The target is the molybdopterin synthase catalytic subunit from Luteolibacter.

Target sequence: MHIEIHFTFESIQRPAANFPNREIGTELEFQGIVRELENGRALQGLQYEAYEPMARQVLAKHFAELAQIHPCESVIFIHRLGWVPVGEASLYIRVLSAHRGEALSFLAESVNRLKLDVPIWKQVKEP

Starting nanobody, numbered sequentially along the chain: QVQLVESGGGLVQAGGSLRLACIASGRTFSSYNMAWFRQAPGKEREFVAAIYRSLGPAYYGESVKGRFTISRDNAKNTVYLQMNRLKPEDTAVYFCAARRDSYQRPTDEDGWDFWGQGTQVTVSS

This is the structural model for those sequences.
Amino acid sequence: MHIEIHFTFESIQRPAANFPNREIGTELEFQGIVRELENGRALQGLQYEAYEPMARQVLAKHFAELAQIHPCESVIFIHRLGWVPVGEASLYIRVLSAHRGEALSFLAESVNRLKLDVPIWKQVKEP
Amino acid sequence: QVQLVESGGGLVQAGGSLRLACIASGRTFSSYNMAWFRQAPGKEREFVAAIYRSLGPAYYGESVKGRFTISRDNAKNTVYLQMNRLKPEDTAVYFCAARRDSYQRPTDEDGWDFWGQGTQVTVSS
């Protein structure tokens, strides 16, 4: 499986459609968008930070394990750091696979694992 | 659900060492991120250290970095805090905490779901 893990302080740009082979039948894209309400409070954005060396290691381990369970061809993971305004993406994941079942399962488990032990943190912060 | 019980607190002279232990009851200890917090009289609860369930480097509060070491033993359902070169300002009740979620900063006490009852550490000058 091809694995890319990126952190950026800039607005997330969608990766080019550069598929590794002609057997790809599914391109699944997911974006985590910063919402205006968090716990009943109106927000203007969220501040994201990460311990990047450990975050890369933990994410790479998760993707490798998930590839054994849900065989997919490629994952691109992009997380924005710093101030992310409401309505903008803080998270982007693209999964490529031959069939949609593997991609759907891989993505759902990826998002769940991200929340468990990947050191990427958000704070409610007034600009 | 997890229940947390701290031990190893006590009275120690400045410059001394103590090792705290937090034993978790329950079948899912290995699925939790773990932390130590402390609270001195009249002060807010302060982050001390955290260790994540996966590959775990530890995170430390600035006042304890270089002196304290957090570690975990999943076979014994235990997290440890080794405290070296203790100072009178380390005097506090030390609390063990657990959470499954990692998306909030470890220093944010509101992000931790389960708490022990605490163990007193007193450092005499």

All structures and binding outcomes here are computed predictions, not measurements.

Binder residues Y52, S54 and S102 all contact target D117, and Y52 and S102 also hydrogen-bond to target W121. Do Y52I, S54K and S102G together weaken predicted binding?

Yes, and the starting design remains the parent sequence. The variant cannot be placed reliably on the target. Removing hydrogen-bonding hydroxyls may be costly, but no single mutation can be blamed.

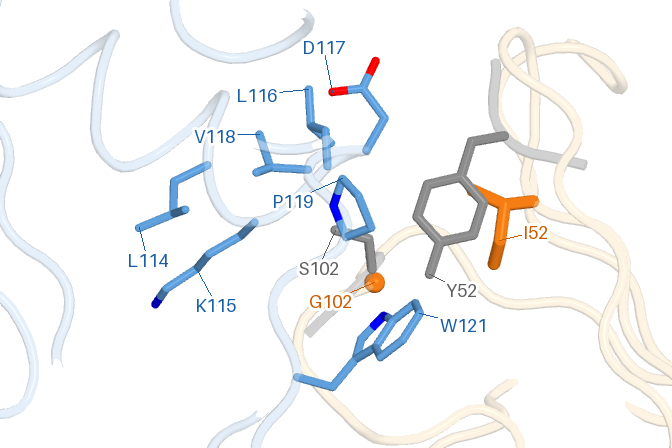
S102G and Y52I near target D117, P119 and W121, with old side chains gray, new ones orange and target residues blue. Only one of the repeated predictions is pictured each time, with dashes for its possible hydrogen bonds; the text counts only contacts that most of the models share.

In CDR3, S102 hydrogen-bonds to target K115, V118 and W121, while Y103 lies against target K122. What happens to binding in the S102A, Y103T variant?

It is predicted to rise, making this the parent sequence. A102 retains only the backbone bond to K115. T103 keeps a backbone bond to K122 and now rests on K115. This stretch seems to rely on its main chain, needing neither the serine hydroxyl nor the aromatic ring.

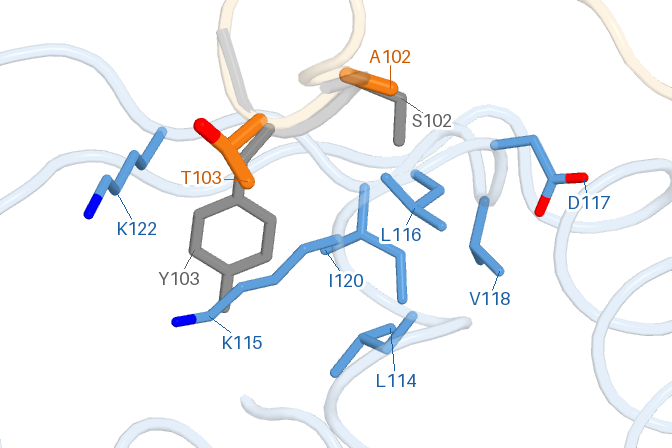
S102A and Y103T beside target K115, V118 and K122.

Binder P57 touches target M54, and T103 touches target K115. True or false: P57R with T103R would favor binding?

False; predicted binding is about the same, so neither is kept. R57 adds a hydrogen bond to target Q57, while R103 lies against the likewise positive target K122. Gain and repulsion may cancel.

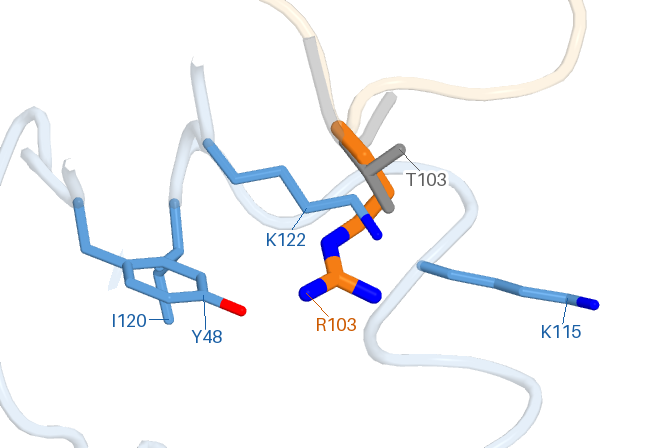
T103R near target K115 and K122.

Binder Q104 grazes target W121 and K122, and P106 sits against W121. Do Q104W and P106M make the binder less effective?

Yes, predicted binding falls sharply, and both are dropped. No dependable bound structure emerges. The bulky tryptophan or the loss of proline's rigidity could disturb CDR3.

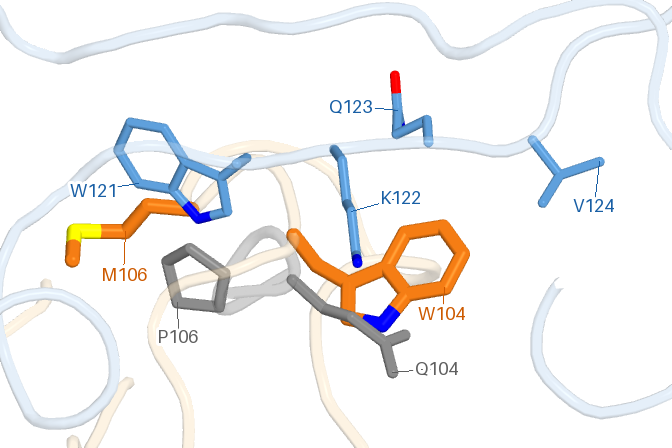
Q104W and P106M beside target W121, K122 and Q123.

Binder Y52 contacts target D117, P119 and W121, D101 brushes target K115 and L116, and R105 forms a salt bridge with target E49. How does binding respond to Y52L, D101V and R105Y?

It is predicted to drop steeply, so the parent sequence stands. The new contacts are uncertain, but tyrosine cannot replace arginine's charge, and leucine cannot supply Y52's hydrogen bond to W121.

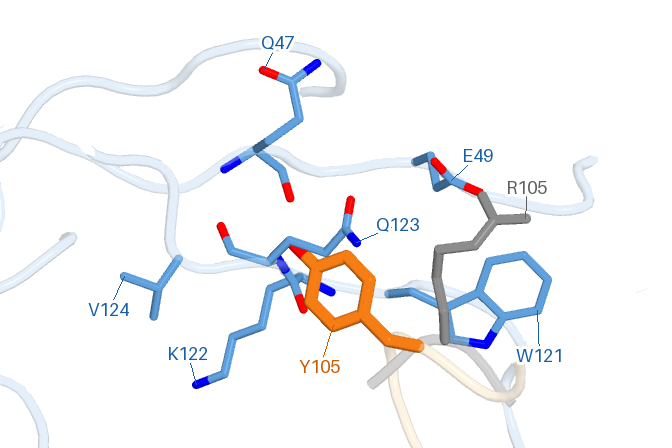
R105Y, overlaid on the parent's pose, near target E49, W121 and Q123.

Besides pairing with target E49, binder R105 lies along target W121 and Q123, whereas D101 makes little contact. True or false: D101S with R105G would improve on the parent sequence?

False; predicted binding weakens, and the pair is discarded. The model finds no convincing placement. Glycine offers neither charge nor side-chain packing, a plausible cause, although D101S may contribute.

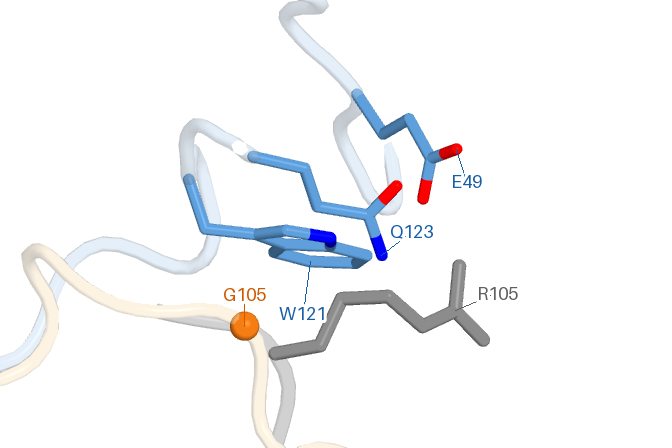
R105G beside target E49, W121 and Q123.

Binder P106 rests on the ring of target W121. Does P106S alone weaken binding?

Yes, the predicted loss is large, and proline stays. The bound arrangement is unresolved, but this round isolates one mutation. Proline probably both covers the tryptophan and constrains the loop, which would also fit the earlier result with flexible methionine.

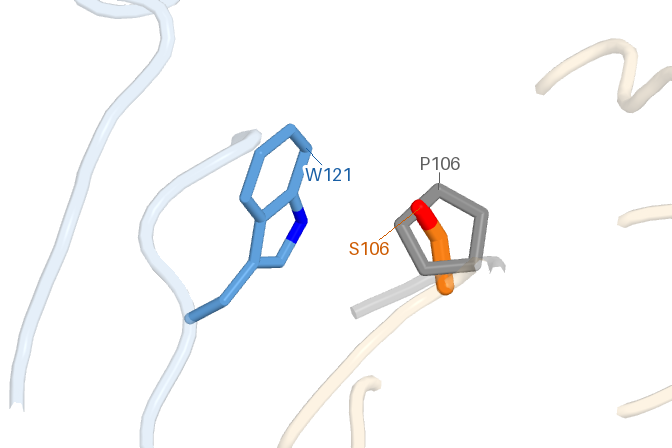
P106S, overlaid on the parent's pose, next to target W121.

Binder Y52 and R105 both contact target W121, while D101 skims target K115 and L116. What happens to binding with Y52K, D101Q and R105L?

It is computed to be far weaker, and none is retained. There is no trustworthy complex to inspect. Again the charge facing target E49 is gone, though its effect cannot be separated from those of the other mutations.

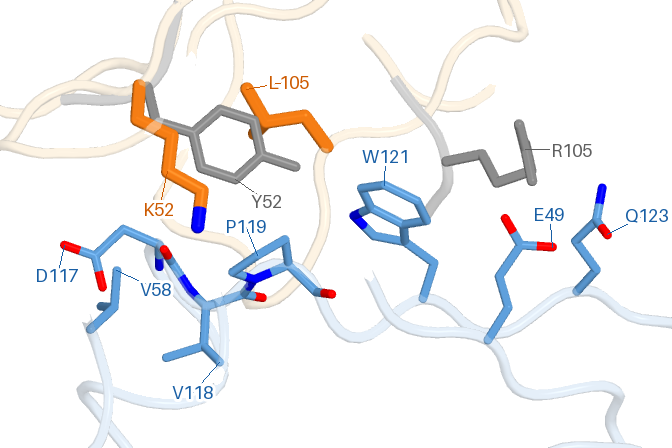
Y52K and R105L, overlaid on the parent's pose, near target E49, D117 and W121.

Binder D101 only grazes target K115, while T103 leans on it. True or false: D101R with T103N would favor binding?

False; predicted binding hardly moves, and the parent sequence is unchanged. R101 stays peripheral, and N103 hydrogen-bonds to the backbone of K115. Elsewhere, binder Y52 trades target D117 and P119 for M54. The tolerated charge reversal at 101 suggests that the earlier losses owe more to positions 52 and 105.

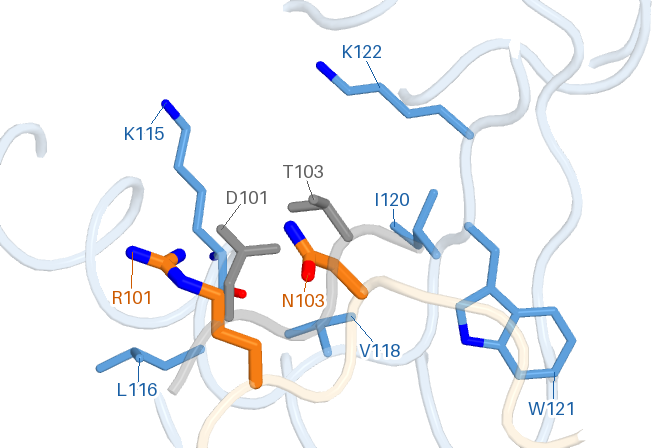
D101R and T103N near target K115, L116 and K122.

Binder P57 meets target M54, and Q104 lightly touches target W121 and K122. Do P57Q and Q104R render the binder less effective?

No, it is predicted to bind better, and both join the parent sequence. The new residues touch the same partners, and binder R105 loses contact with target Q123, so the contacts do not explain the gain.

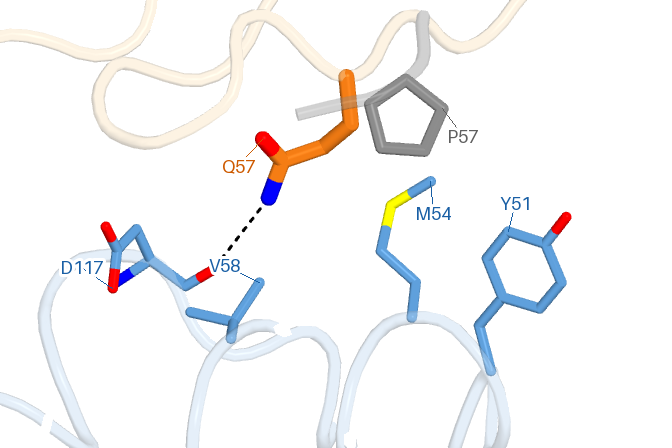
P57Q beside target Y51 and M54.

The binder's Q57 lies against target M54. What happens to binding in the Q57F variant?

It goes up in the prediction, and F57 is carried forward. The ring keeps M54 and also reaches target Y51 and P119. These form a largely nonpolar patch, which phenylalanine probably covers better than a polar amide can.

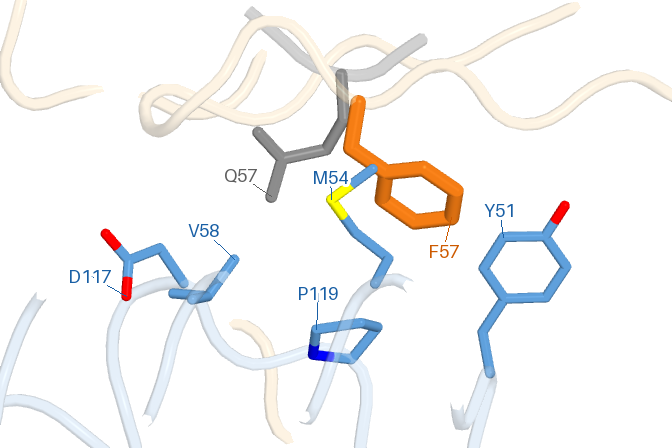
Q57F near target Y51, M54 and P119.

Binder R100 brushes target K115 and L116, A102 bonds to the backbone of K115, and R105 pairs with target E49. True or false: R100W, A102I and R105K would strengthen binding?

False; predicted binding declines, so all are set aside. W100 and I102 contact L116, I102 extends along target D117 to P119, and K105 preserves the salt bridge. However, the backbone bond at 102 disappears, as do hydrogen bonds from binder N33 and Y52. Added bulk may displace these polar contacts.

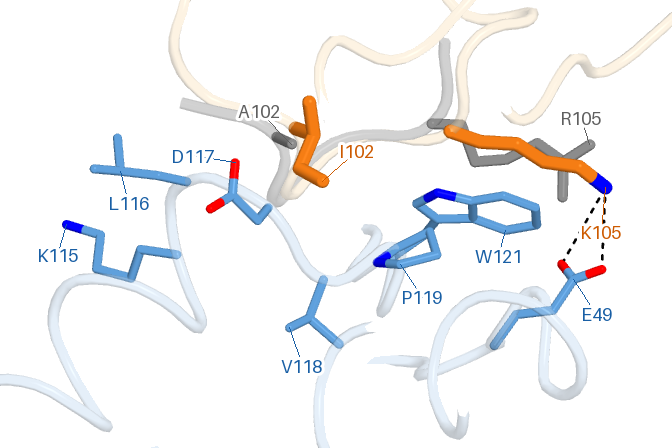
A102I and R105K among target E49, L116, D117 and W121.

Binder Y52 hydrogen-bonds to target W121, and S54 to target D117. Do Y52F and S54T weaken binding?

Yes, modelled binding is weaker, and the parent sequence holds. Both bonds vanish, with F52 now against target Y51 and M54, and T54 against target V58. The new packing apparently fails to repay the losses, though either mutation could be responsible.

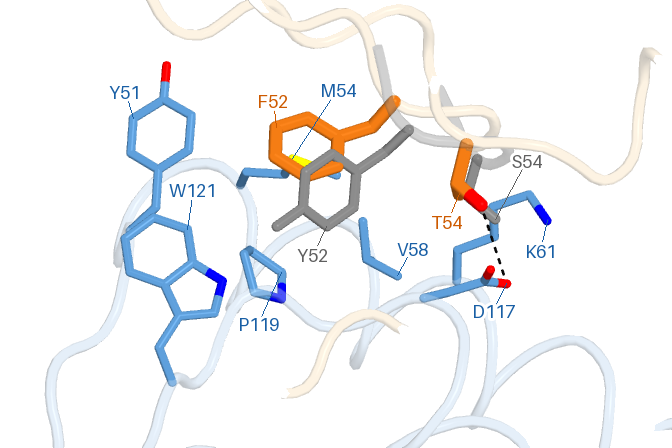
Y52F and S54T near target Y51, M54, V58 and D117.

Binder S54 bonds to target D117, A58 has no lasting contact, and T103 touches target K115 and K122. Where does binding go with S54I, A58T and T103N?

It is predicted to rise, and this becomes the parent sequence. I54 nestles against target V58 and D117, the T58 backbone bonds to target Y51, and N103 bonds to the backbone of K115. Binder Y52 shifts onto target Y51 and M54. Better nonpolar coverage may help, but no mutation earns the credit alone.

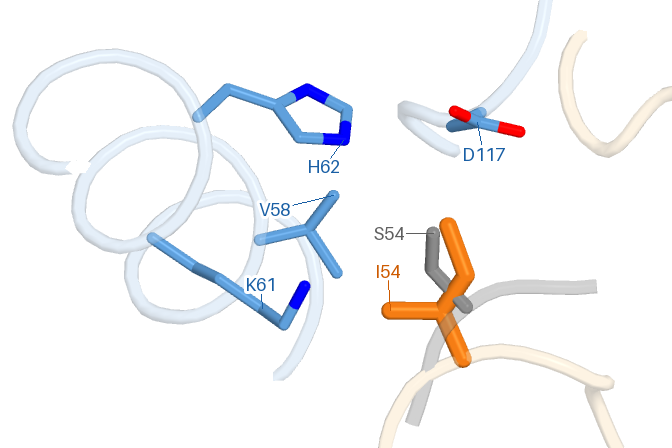
S54I among target V58, K61, H62 and D117.

Binder Y52 now rests on target Y51 and M54, while binder M34 and R99 make no persistent target contact. True or false: M34Y, Y52F and R99I would favor binding?

False; they are predicted to disfavor it and are not kept. F52 has the same partners, and Y34 and I99 remain off the interface, leaving the loss unexplained by contacts. The missing hydroxyl or altered support for the loops could matter.

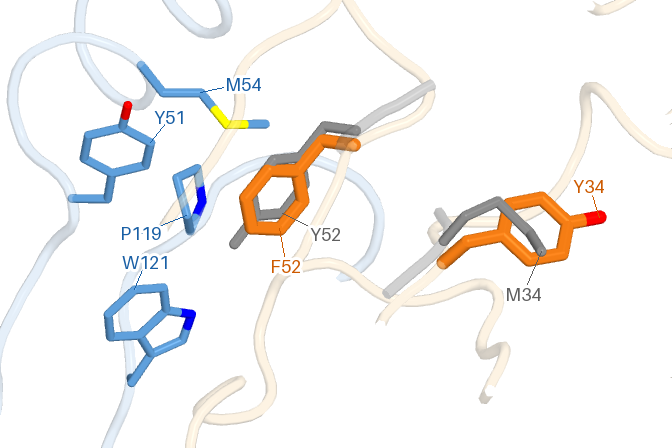
Y52F and M34Y, with target Y51, M54, P119 and W121.

Binder I54 touches target V58 and D117, D101 grazes target L116, and the R104 backbone bonds to target W121. Do I54L, D101N and R104G make the binder less effective?

No, predicted binding is about equal, and the parent sequence stays. The contacts persist, plausibly because leucine resembles isoleucine, position 101 is peripheral, and glycine can make the same backbone bond.

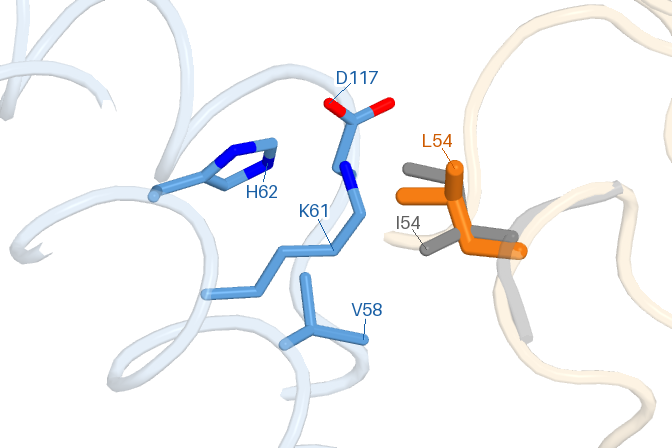
I54L beside target V58 and D117.

The best design overall carries S54I, P57F, A58T, S102A, Y103N and Q104R. Its interface is modelled with confidence, and it is predicted to bind far better than the start.

Final sequence: QVQLVESGGGLVQAGGSLRLACIASGRTFSSYNMAWFRQAPGKEREFVAAIYRILGFTYYGESVKGRFTISRDNAKNTVYLQMNRLKPEDTAVYFCAARRDANRRPTDEDGWDFWGQGTQVTVSS

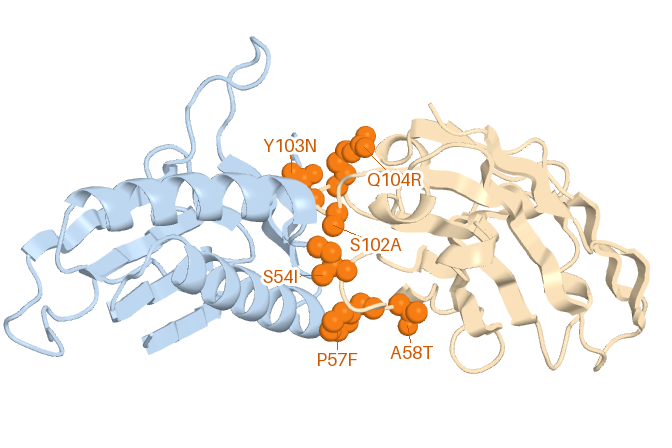
The final complex, with the target pale blue, the binder pale orange and side chains that differ from the start as orange spheres.

Against this target, the predictions favor a CDR2 that covers the surface around target Y51, M54 and V58 with nonpolar side chains. Phenylalanine at binder position 57 has the clearest support, accompanied by isoleucine or leucine at 54 and the original Y52, L55 and Y59. Positive charges complete the fit, with binder R53 pairing with target D117 and binder R105 with target E49. R53, L55 and Y59 are never varied, so their roles rest on modelled contacts alone.

In CDR3, the predictions favor proline at 106 against target W121, a small alanine at 102, and a main chain free to hydrogen-bond to target L116 and W121. Asparagine at 103 suits the backbone of target K115, while binder positions 101 and 104 accept several side chains. Above all, the predictions argue against replacing P106. Every variant that changes Y52 or R105, or puts a bulky side chain at 102, also loses predicted binding, although always in the company of other mutations.